# Binding a polar site on a Vibrio DUF3316 protein

How does a small protein grip a surface that water already suits well? The site on this DUF3316 domain-containing protein from Vibrio mixes charged and amide side chains with a few nonpolar ones. A binder must make up for the water it displaces from the polar groups while covering what greasy surface it can reach. All structures and effects described here come from computation, not experiment.

The target sequence: MKKALVILTTMSLSAGAFAAVNTAEKETTIATDAYQSQQQAYDAGFKLVDQLNQLPAEKLAQELNIFDAQIATESLKVTDAEVKVEPFAPKEGQIQYRALVDVDYQYTMRGGQS

The starting minibinder, 82 residues long: SEFEELARRLRRYLREGRLEDAIREAEAAKARETSPEVRKRAQDLIEWLEELIEQPGRYTPREKEQKLEYFLKFARAALAAQ

Modelled complex:
């Protein structure tokens, strides 16, 4: 699943077209809301992945908490996403579940383009 | 600095759940700025605060604090660049 997702995202570019660009490759984790079951948390996590893949670039940058003054925002894309679910107990006897979405992304920086 | 005093008030309003006060402060700050980039960063913060009112359970307290700091970093950078 992870490897198939990575293969899909890395096939989009010609190496010759990107000589002389500065590319940042980064990772972050986004948590979903809490749910009463693991399946609900997985469903929410994959729904979040779908949303990240559909967001306009500026909203995607905000969602990923990207702070880079040199970002060429329209170059931002998600290259991989993995959903994990973890249990936690906000109160004694109350087990809930939350998805953690590990997102790999990349973008170019303006300093690499004149 | 005036920006850092504003940031401290916004953090307090967020912790206290005074989202309308936070929005009023951010709108007043935006109105005092002429730089399009600074105004944009203030507007981004305002829109996020409005989202908090409409969806109060979307973010945990820690996530709210992290998001506020994210938007403040951009506003600070935009102010420094003008």
């Amino acid at each position: 699943m992870k490897k198939a997702l990575v293969i899909l995202t890395t096939m989009s570019l010609s190496a010759g077209a990107f000589a002389a660009v500065n590319t940042a490759e980064k990772e972050t984790t986004i948590a979903t809301d809490a749910y009463q079951s693991q399946q609900q948390a997985y469903d929410a996590g994959f729904k979040l992945v779908d949303q990240l893949n559909q967001l306009p670039a500026e909203k995607l940058a905000q969602e990923l908490n990207i702070f880079d003054a040199q970002i060429a925002t329209e170059s931002l894309k998600v290259t991989d996403a993995e959903v994990k679910v973890e249990p936690f107990a906000p109160k004694e006897g109350q087990i809930q579940y939350r998805a953690l979405v590990d997102v790999d992304y990349q973008y170019t920086m303006r300093g690499g383009q004149s | 600095s005036e920006f850092e005093e504003l940031a401290r008030r916004l953090r307090r309003y967020l912790r206290e759940g005074r989202l309308e006060d936070a929005i009023r402060e951010a709108e007043a700050a935006k109105a005092r700025e002429t730089s399009p980039e600074v105004r944009k960063r203030a507007q981004d913060l305002i829109e996020w605060l409005e989202e908090l009112i409409e969806q109060p359970g979307r973010y945990t307290p820690r996530e709210k604090e992290q998001k506020l700091e994210y938007f403040l970093k951009f506003a600070r950078a935009a102010l420094a660049a003008q």

Every substitution is in the binder, and each mutant is compared with the parent, the best design up to that point.

## Helices 3 and 4 and the loop between them

What happens with D44N and F74K together? In helix 3, D44 lies near the target's like-charged E58, and in helix 4, F74 packs against target I66 and F67. The mutant scores below the parent, with no reliable pose. Putting a charge against nonpolar residues may be costly, but the two effects cannot be separated.

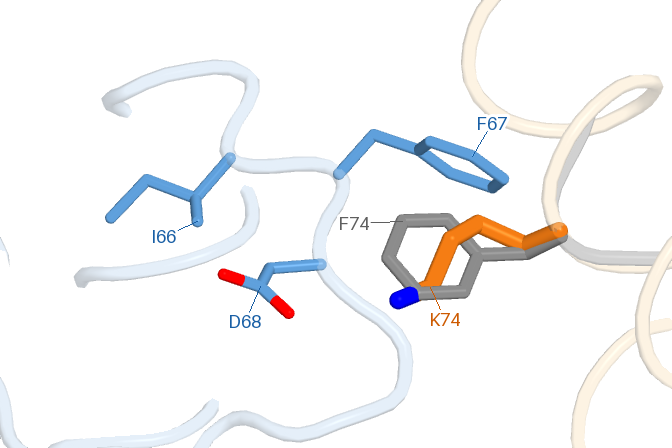
F74K overlaid on the parent's pose near target I66, F67 and D68, with the old side chain gray, the new one orange and target residues blue. Only one of the repeated predictions is pictured each time, with dashes for its possible hydrogen bonds; the description keeps to bonds found in a majority of the models.

What does G57K do in the loop? G57 only grazes target D33. The mutant comes out far ahead in the prediction and becomes the parent. K57 hydrogen-bonds to D33 through its backbone and packs on target A34, so replacing flexible glycine probably helps seat the loop. Elsewhere, binder R41 pairs with target E58, and binder D44 engages target K59 and Q62, although F74 loses target I66.

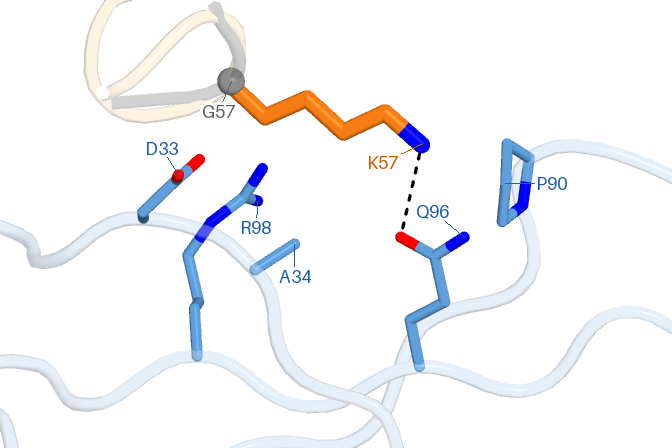
G57K near target D33, A34, Q96 and R98, with the old binder overlaid on the new pose.

How do K57M and F74L compare? K57 holds target D33 and A34, while F74 rests on target F67. This mutant scores above the parent, and both substitutions are carried forward. M57 keeps the lysine's contacts and adds target F88, a ring that suits its nonpolar side chain. L74 stays on F67, now joined by binder A77. Either substitution could supply the gain.

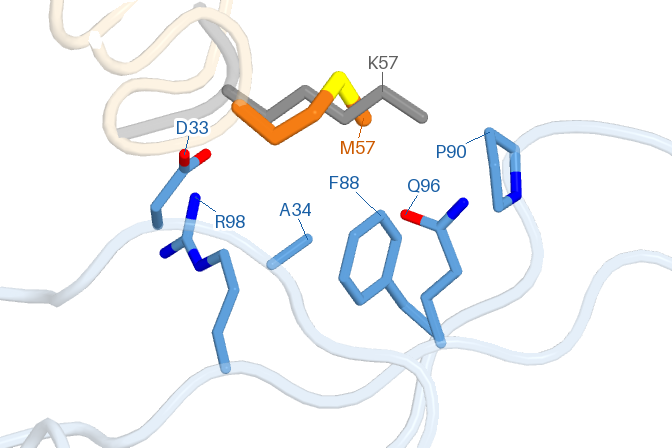
K57M with target D33, A34 and F88.

What about D44W alone? D44 sits near target E58, forms a salt bridge with K59, and both hydrogen-bonds to and packs on Q62. The prediction is about level, so the parent stays. W44 lies against E58 and Q62, while the salt bridge from binder R41 to E58 disappears. The new packing seems roughly to offset the lost polar contacts.

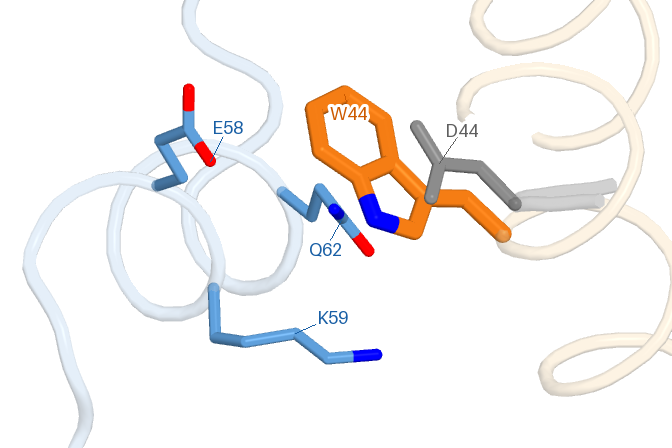
D44W with target E58, K59 and Q62.

## The helix 4 face and its surroundings

What is the effect of Y70V? In helix 4, Y70 hydrogen-bonds to the backbone of target A61 and I66 and packs on Q62, N65, I66 and F67. By the model, the mutant is much less likely to bind. V70 touches only F67, and binder K67 and F71 lose packing too. Valine probably lacks both the reach to fill this space and a hydroxyl to satisfy the backbone.

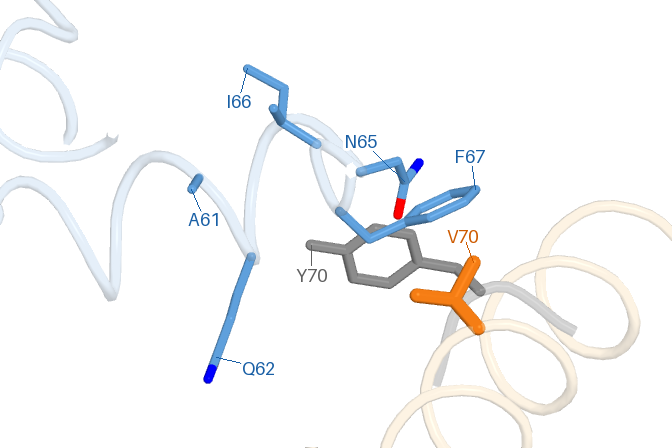
Y70V with target A61, Q62, N65, I66 and F67.

How does E54Q with K67R fare? E54 in helix 3 hardly meets target D33. Binder K67 hydrogen-bonds to the backbone of target Q62 and E63, and also bonds to and packs on N65. The pair scores far below the parent. Q54 and R67 make the same contacts as before, which leaves the drop unexplained.

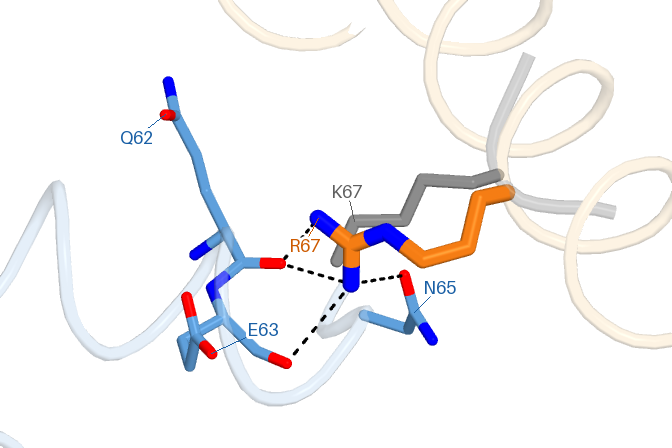
K67R with target Q62, E63 and N65.

What follows from R58S and Y70E? The loop's R58 hydrogen-bonds to the backbone of target A31, packs on T32 and forms a salt bridge with E63. Y70 spans target A61 to F67. The mutant falls far behind in the prediction and has no dependable pose. Serine is probably too short to replace arginine, and glutamate brings a charge where a ring sat, though neither can be blamed alone.

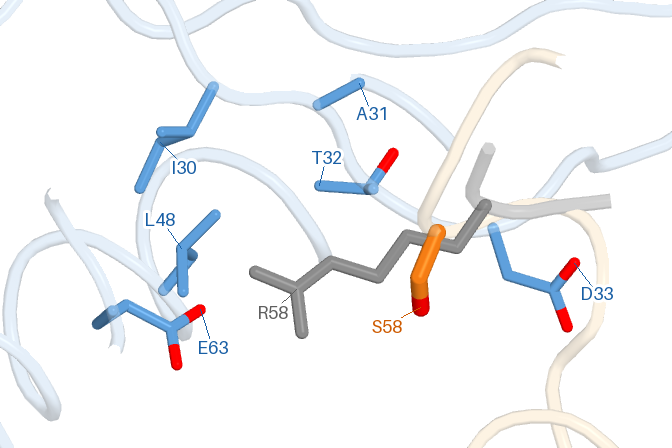
R58S overlaid on the parent's pose near target A31, T32 and E63.

What if D44W is combined with F71Y? D44 faces target E58, K59 and Q62, and F71 in helix 4 packs on Q62. The model rates this mutant more likely to bind, and it becomes the parent. W44 packs on E58 and Q62, while Y71 keeps the ring contact and adds a hydrogen bond to Q62. Since D44W alone is neutral, the new hydroxyl probably provides the gain, at least alongside W44.

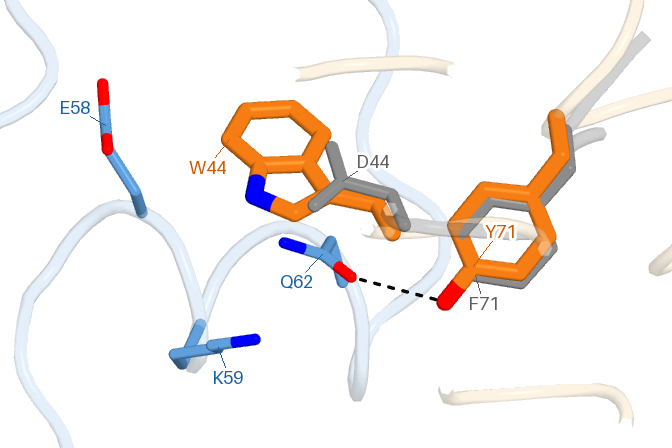
D44W and F71Y with target E58, K59 and Q62.

Where do P56Y and K73D leave the design? P56 in the loop brushes target D33, and K73 in helix 4 packs on target F67. The mutant scores well below the parent. Y56 and D73 keep these same partners, so the contacts offer no explanation. Losing proline's rigidity or placing an acid beside the ring might matter.

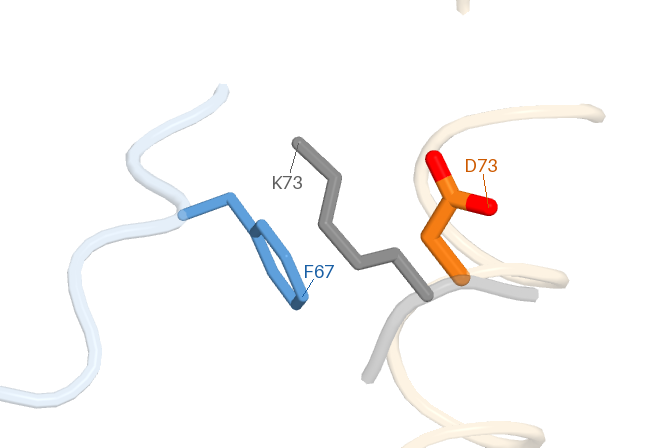
K73D with target F67.

What does Y71N change? Y71 both packs on and hydrogen-bonds to target Q62. The prediction puts the mutant far behind. N71 keeps a hydrogen bond but loses the packing, binder A77 leaves target F67, and binder E37 comes near the like-charged target E58. A polar group without the ring appears insufficient here.

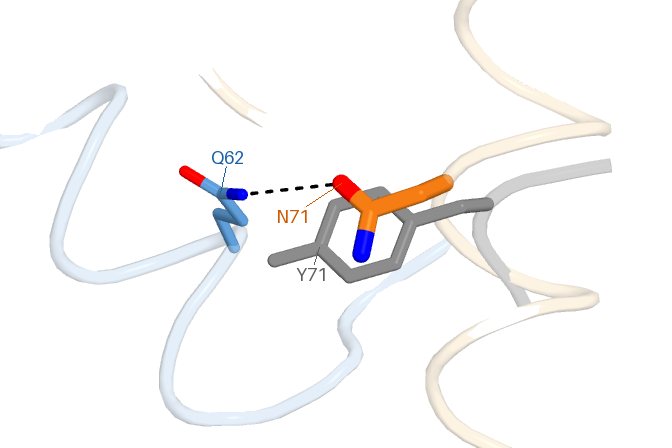
Y71N with target Q62.

## The loop and the charges along helix 3

How does the loop respond to Q55I and R58P? Q55 packs on target D33. R58 contacts target A31, T32 and E63, and in this parent its backbone also hydrogen-bonds to target R98. The mutant is far less likely to bind, by the model, and no convincing pose emerges. Proline removes the charge and constrains the backbone, but Q55I may contribute too.

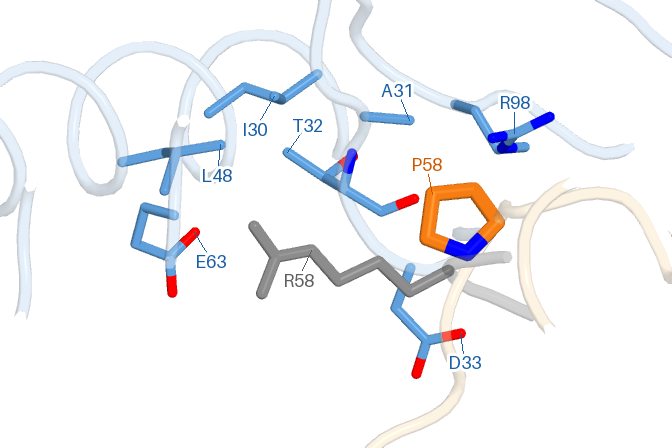
R58P overlaid on the parent's pose near target A31, T32, E63 and R98.

And R58Q by itself? R58 links target A31, T32, E63 and R98. This single substitution scores far below the parent and leaves the pose uncertain. Glutamine can donate hydrogen bonds, but it is shorter and neutral, suggesting that arginine's reach and its pairing with E63 matter.

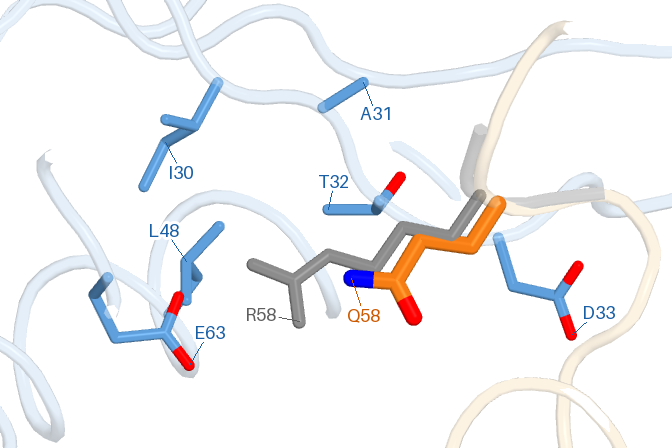
R58Q overlaid on the parent's pose near target A31, T32 and E63.

What do K40F and E51D do in helix 3? K40 forms a salt bridge with target E58, while E51 lies near the like-charged target E63. The mutant comes out well behind in the prediction. Neither new residue keeps a steady contact with the target. The lost salt bridge is a plausible cause, though untested on its own.

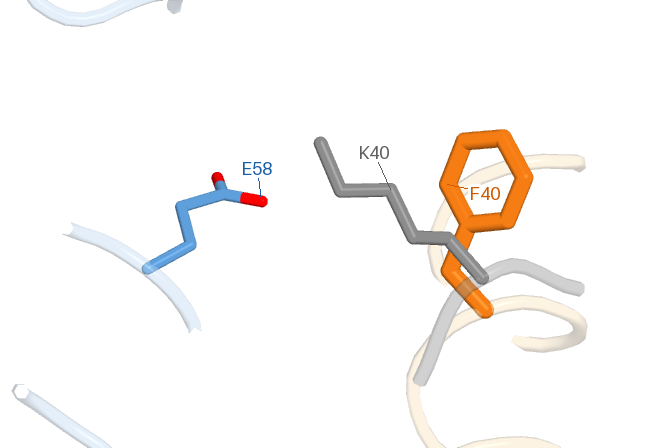
K40F with target E58.

What is the result of R58H? R58 reaches both the backbone of target A31 and the acid of E63. By the model, binding becomes much less likely. The pose shifts, H58 packs on target K2 instead, and binder Q55 and M57 lose their contacts with target D33. Short and mostly uncharged, histidine apparently cannot hold the loop in place.

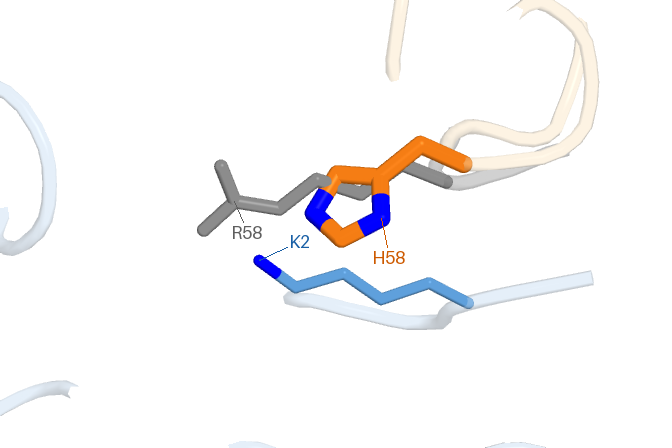
R58H beside target K2, with the old binder overlaid on the new pose.

## Around target Q62, F67 and D33

How do W44L and Y71F compare with the parent? W44 packs on target E58 and Q62, and Y71 packs on and hydrogen-bonds to Q62. The mutant scores far lower. L44 only skims the target, and F71 keeps its packing without the hydrogen bond. Q62 thus loses two interactions at once, and both losses may count.

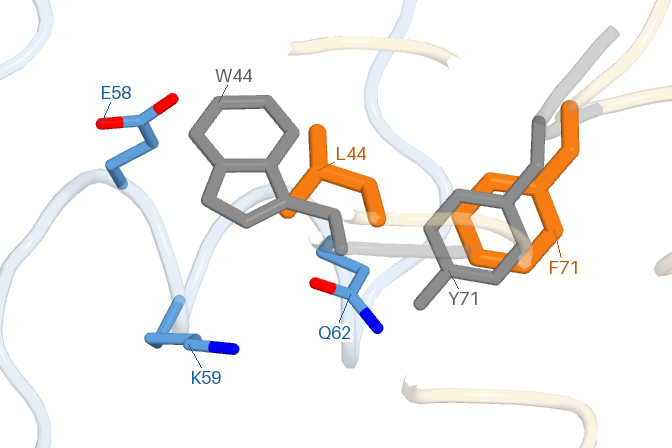
W44L and Y71F with target E58, K59 and Q62.

What comes of M57R with Y70N? M57 touches target D33, A34 and F88, while Y70 bonds to the target backbone at A61 and I66 and packs broadly around it. In the prediction, the mutant trails by a wide margin. R57 trades F88 for a hydrogen bond to target Q96, and N70 retains only target F67. The resemblance to Y70V points toward the missing tyrosine, without ruling out a cost from R57.

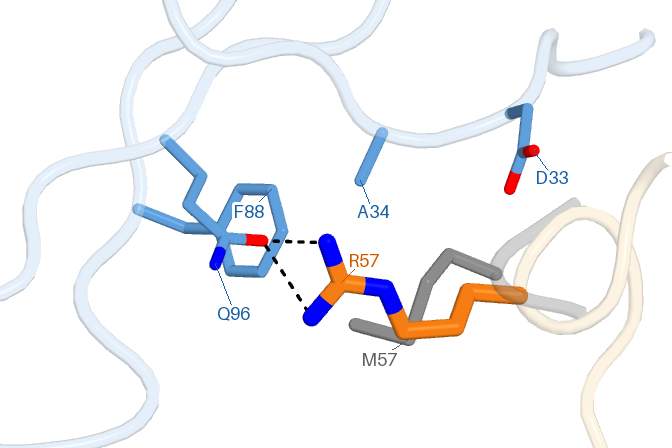
M57R with target D33, A34, F88 and Q96.

How does helix 4 take Y71D and L74Y? Y71 lies on and bonds to target Q62, and L74 packs on target F67. The mutant scores far below the parent, without a trustworthy pose. Aspartate lacks the ring, as asparagine does, and Y74 brings a hydroxyl to a nonpolar contact. Either could be responsible.

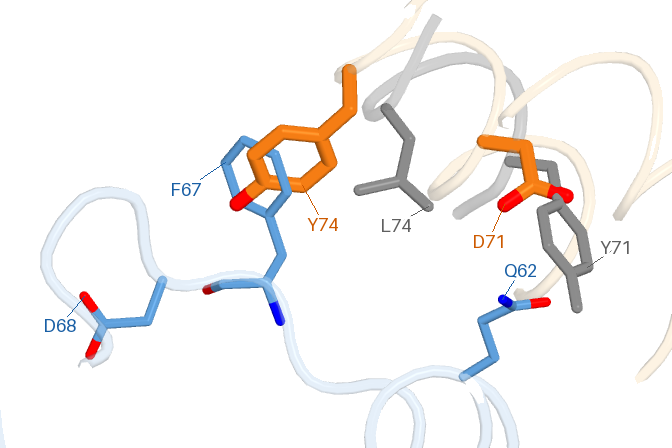
L74Y and Y71D overlaid on the parent's pose near target Q62, F67 and D68.

What about W44I and Y70Q? W44 covers target E58 and Q62, and Y70 contacts target A61, Q62 and N65 through F67. The model finds this mutant much less likely to bind and cannot place it with confidence. Removing two large rings probably strips away too much packing, though their shares are unknown.

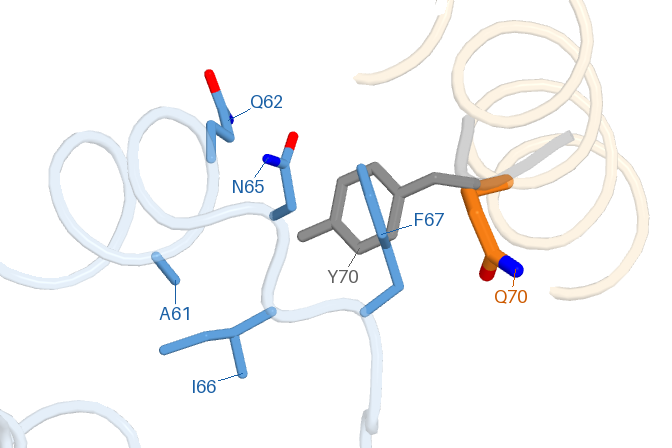
Y70Q with target A61, Q62, N65, I66 and F67.

What happens with E54N and Q55R? E54 sits at the fringe of target D33, and Q55 packs against it. The mutant comes out behind in the prediction. N54 stays marginal, and R55 packs on D33 without forming a salt bridge. These unchanged contacts do not account for the decline.

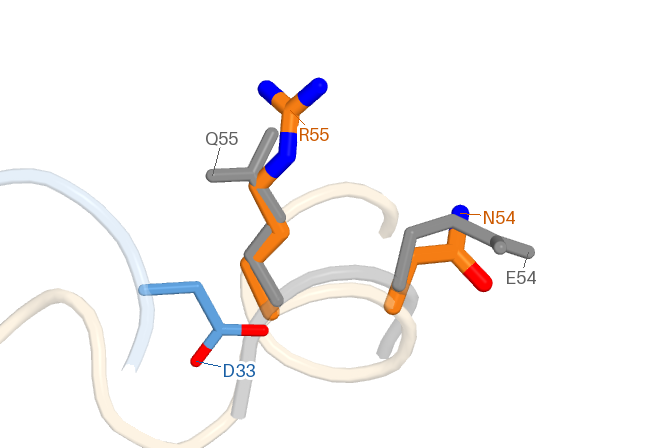
Q55R and E54N with target D33.

## The whole interface

The best design carries D44W, G57M, F71Y and F74L. It scores far above the start, and its interface is predicted with confidence.

Its sequence: SEFEELARRLRRYLREGRLEDAIREAEAAKARETSPEVRKRAQWLIEWLEELIEQPMRYTPREKEQKLEYYLKLARAALAAQ

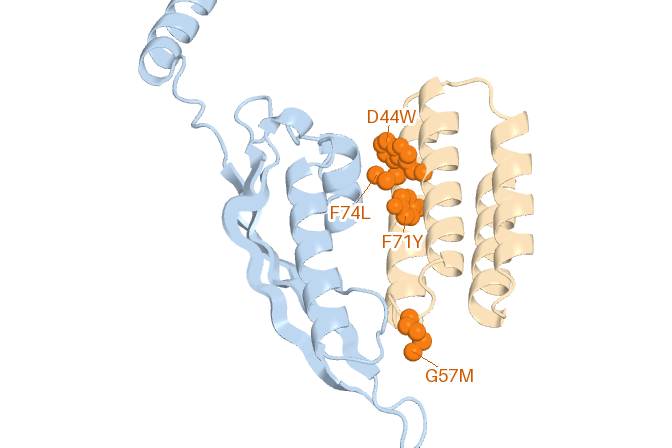
The final complex, with the target pale blue, the binder pale orange and side chains that differ from the start as orange spheres.

What does this target want from a binder? The predictions favor arginine at binder position 58, reaching target E63 and the A31 backbone, and tyrosine at 70, joining backbone hydrogen bonds to broad packing. Every mutant that replaces either scores far lower. At 57, they favor a side chain that packs on target A34, with methionine also reaching F88.

Around target Q62, the model prefers tyrosine at 71, which offers both a ring and a hydroxyl. Tryptophan at 44 fits beside it but gives no gain alone. Target F67 is covered by binder L74, A77 and K73, which suggests keeping nonpolar surface there. Binder K40 and E47 pair with target E58 and K59, and binder K67 bonds to target Q62 and N65, though none is tested singly.

The predictions argue against glycine at 57, shorter or neutral residues at 58, and giving up the rings at 70 or 71. Less certainly, they also disfavor new charges beside target F67.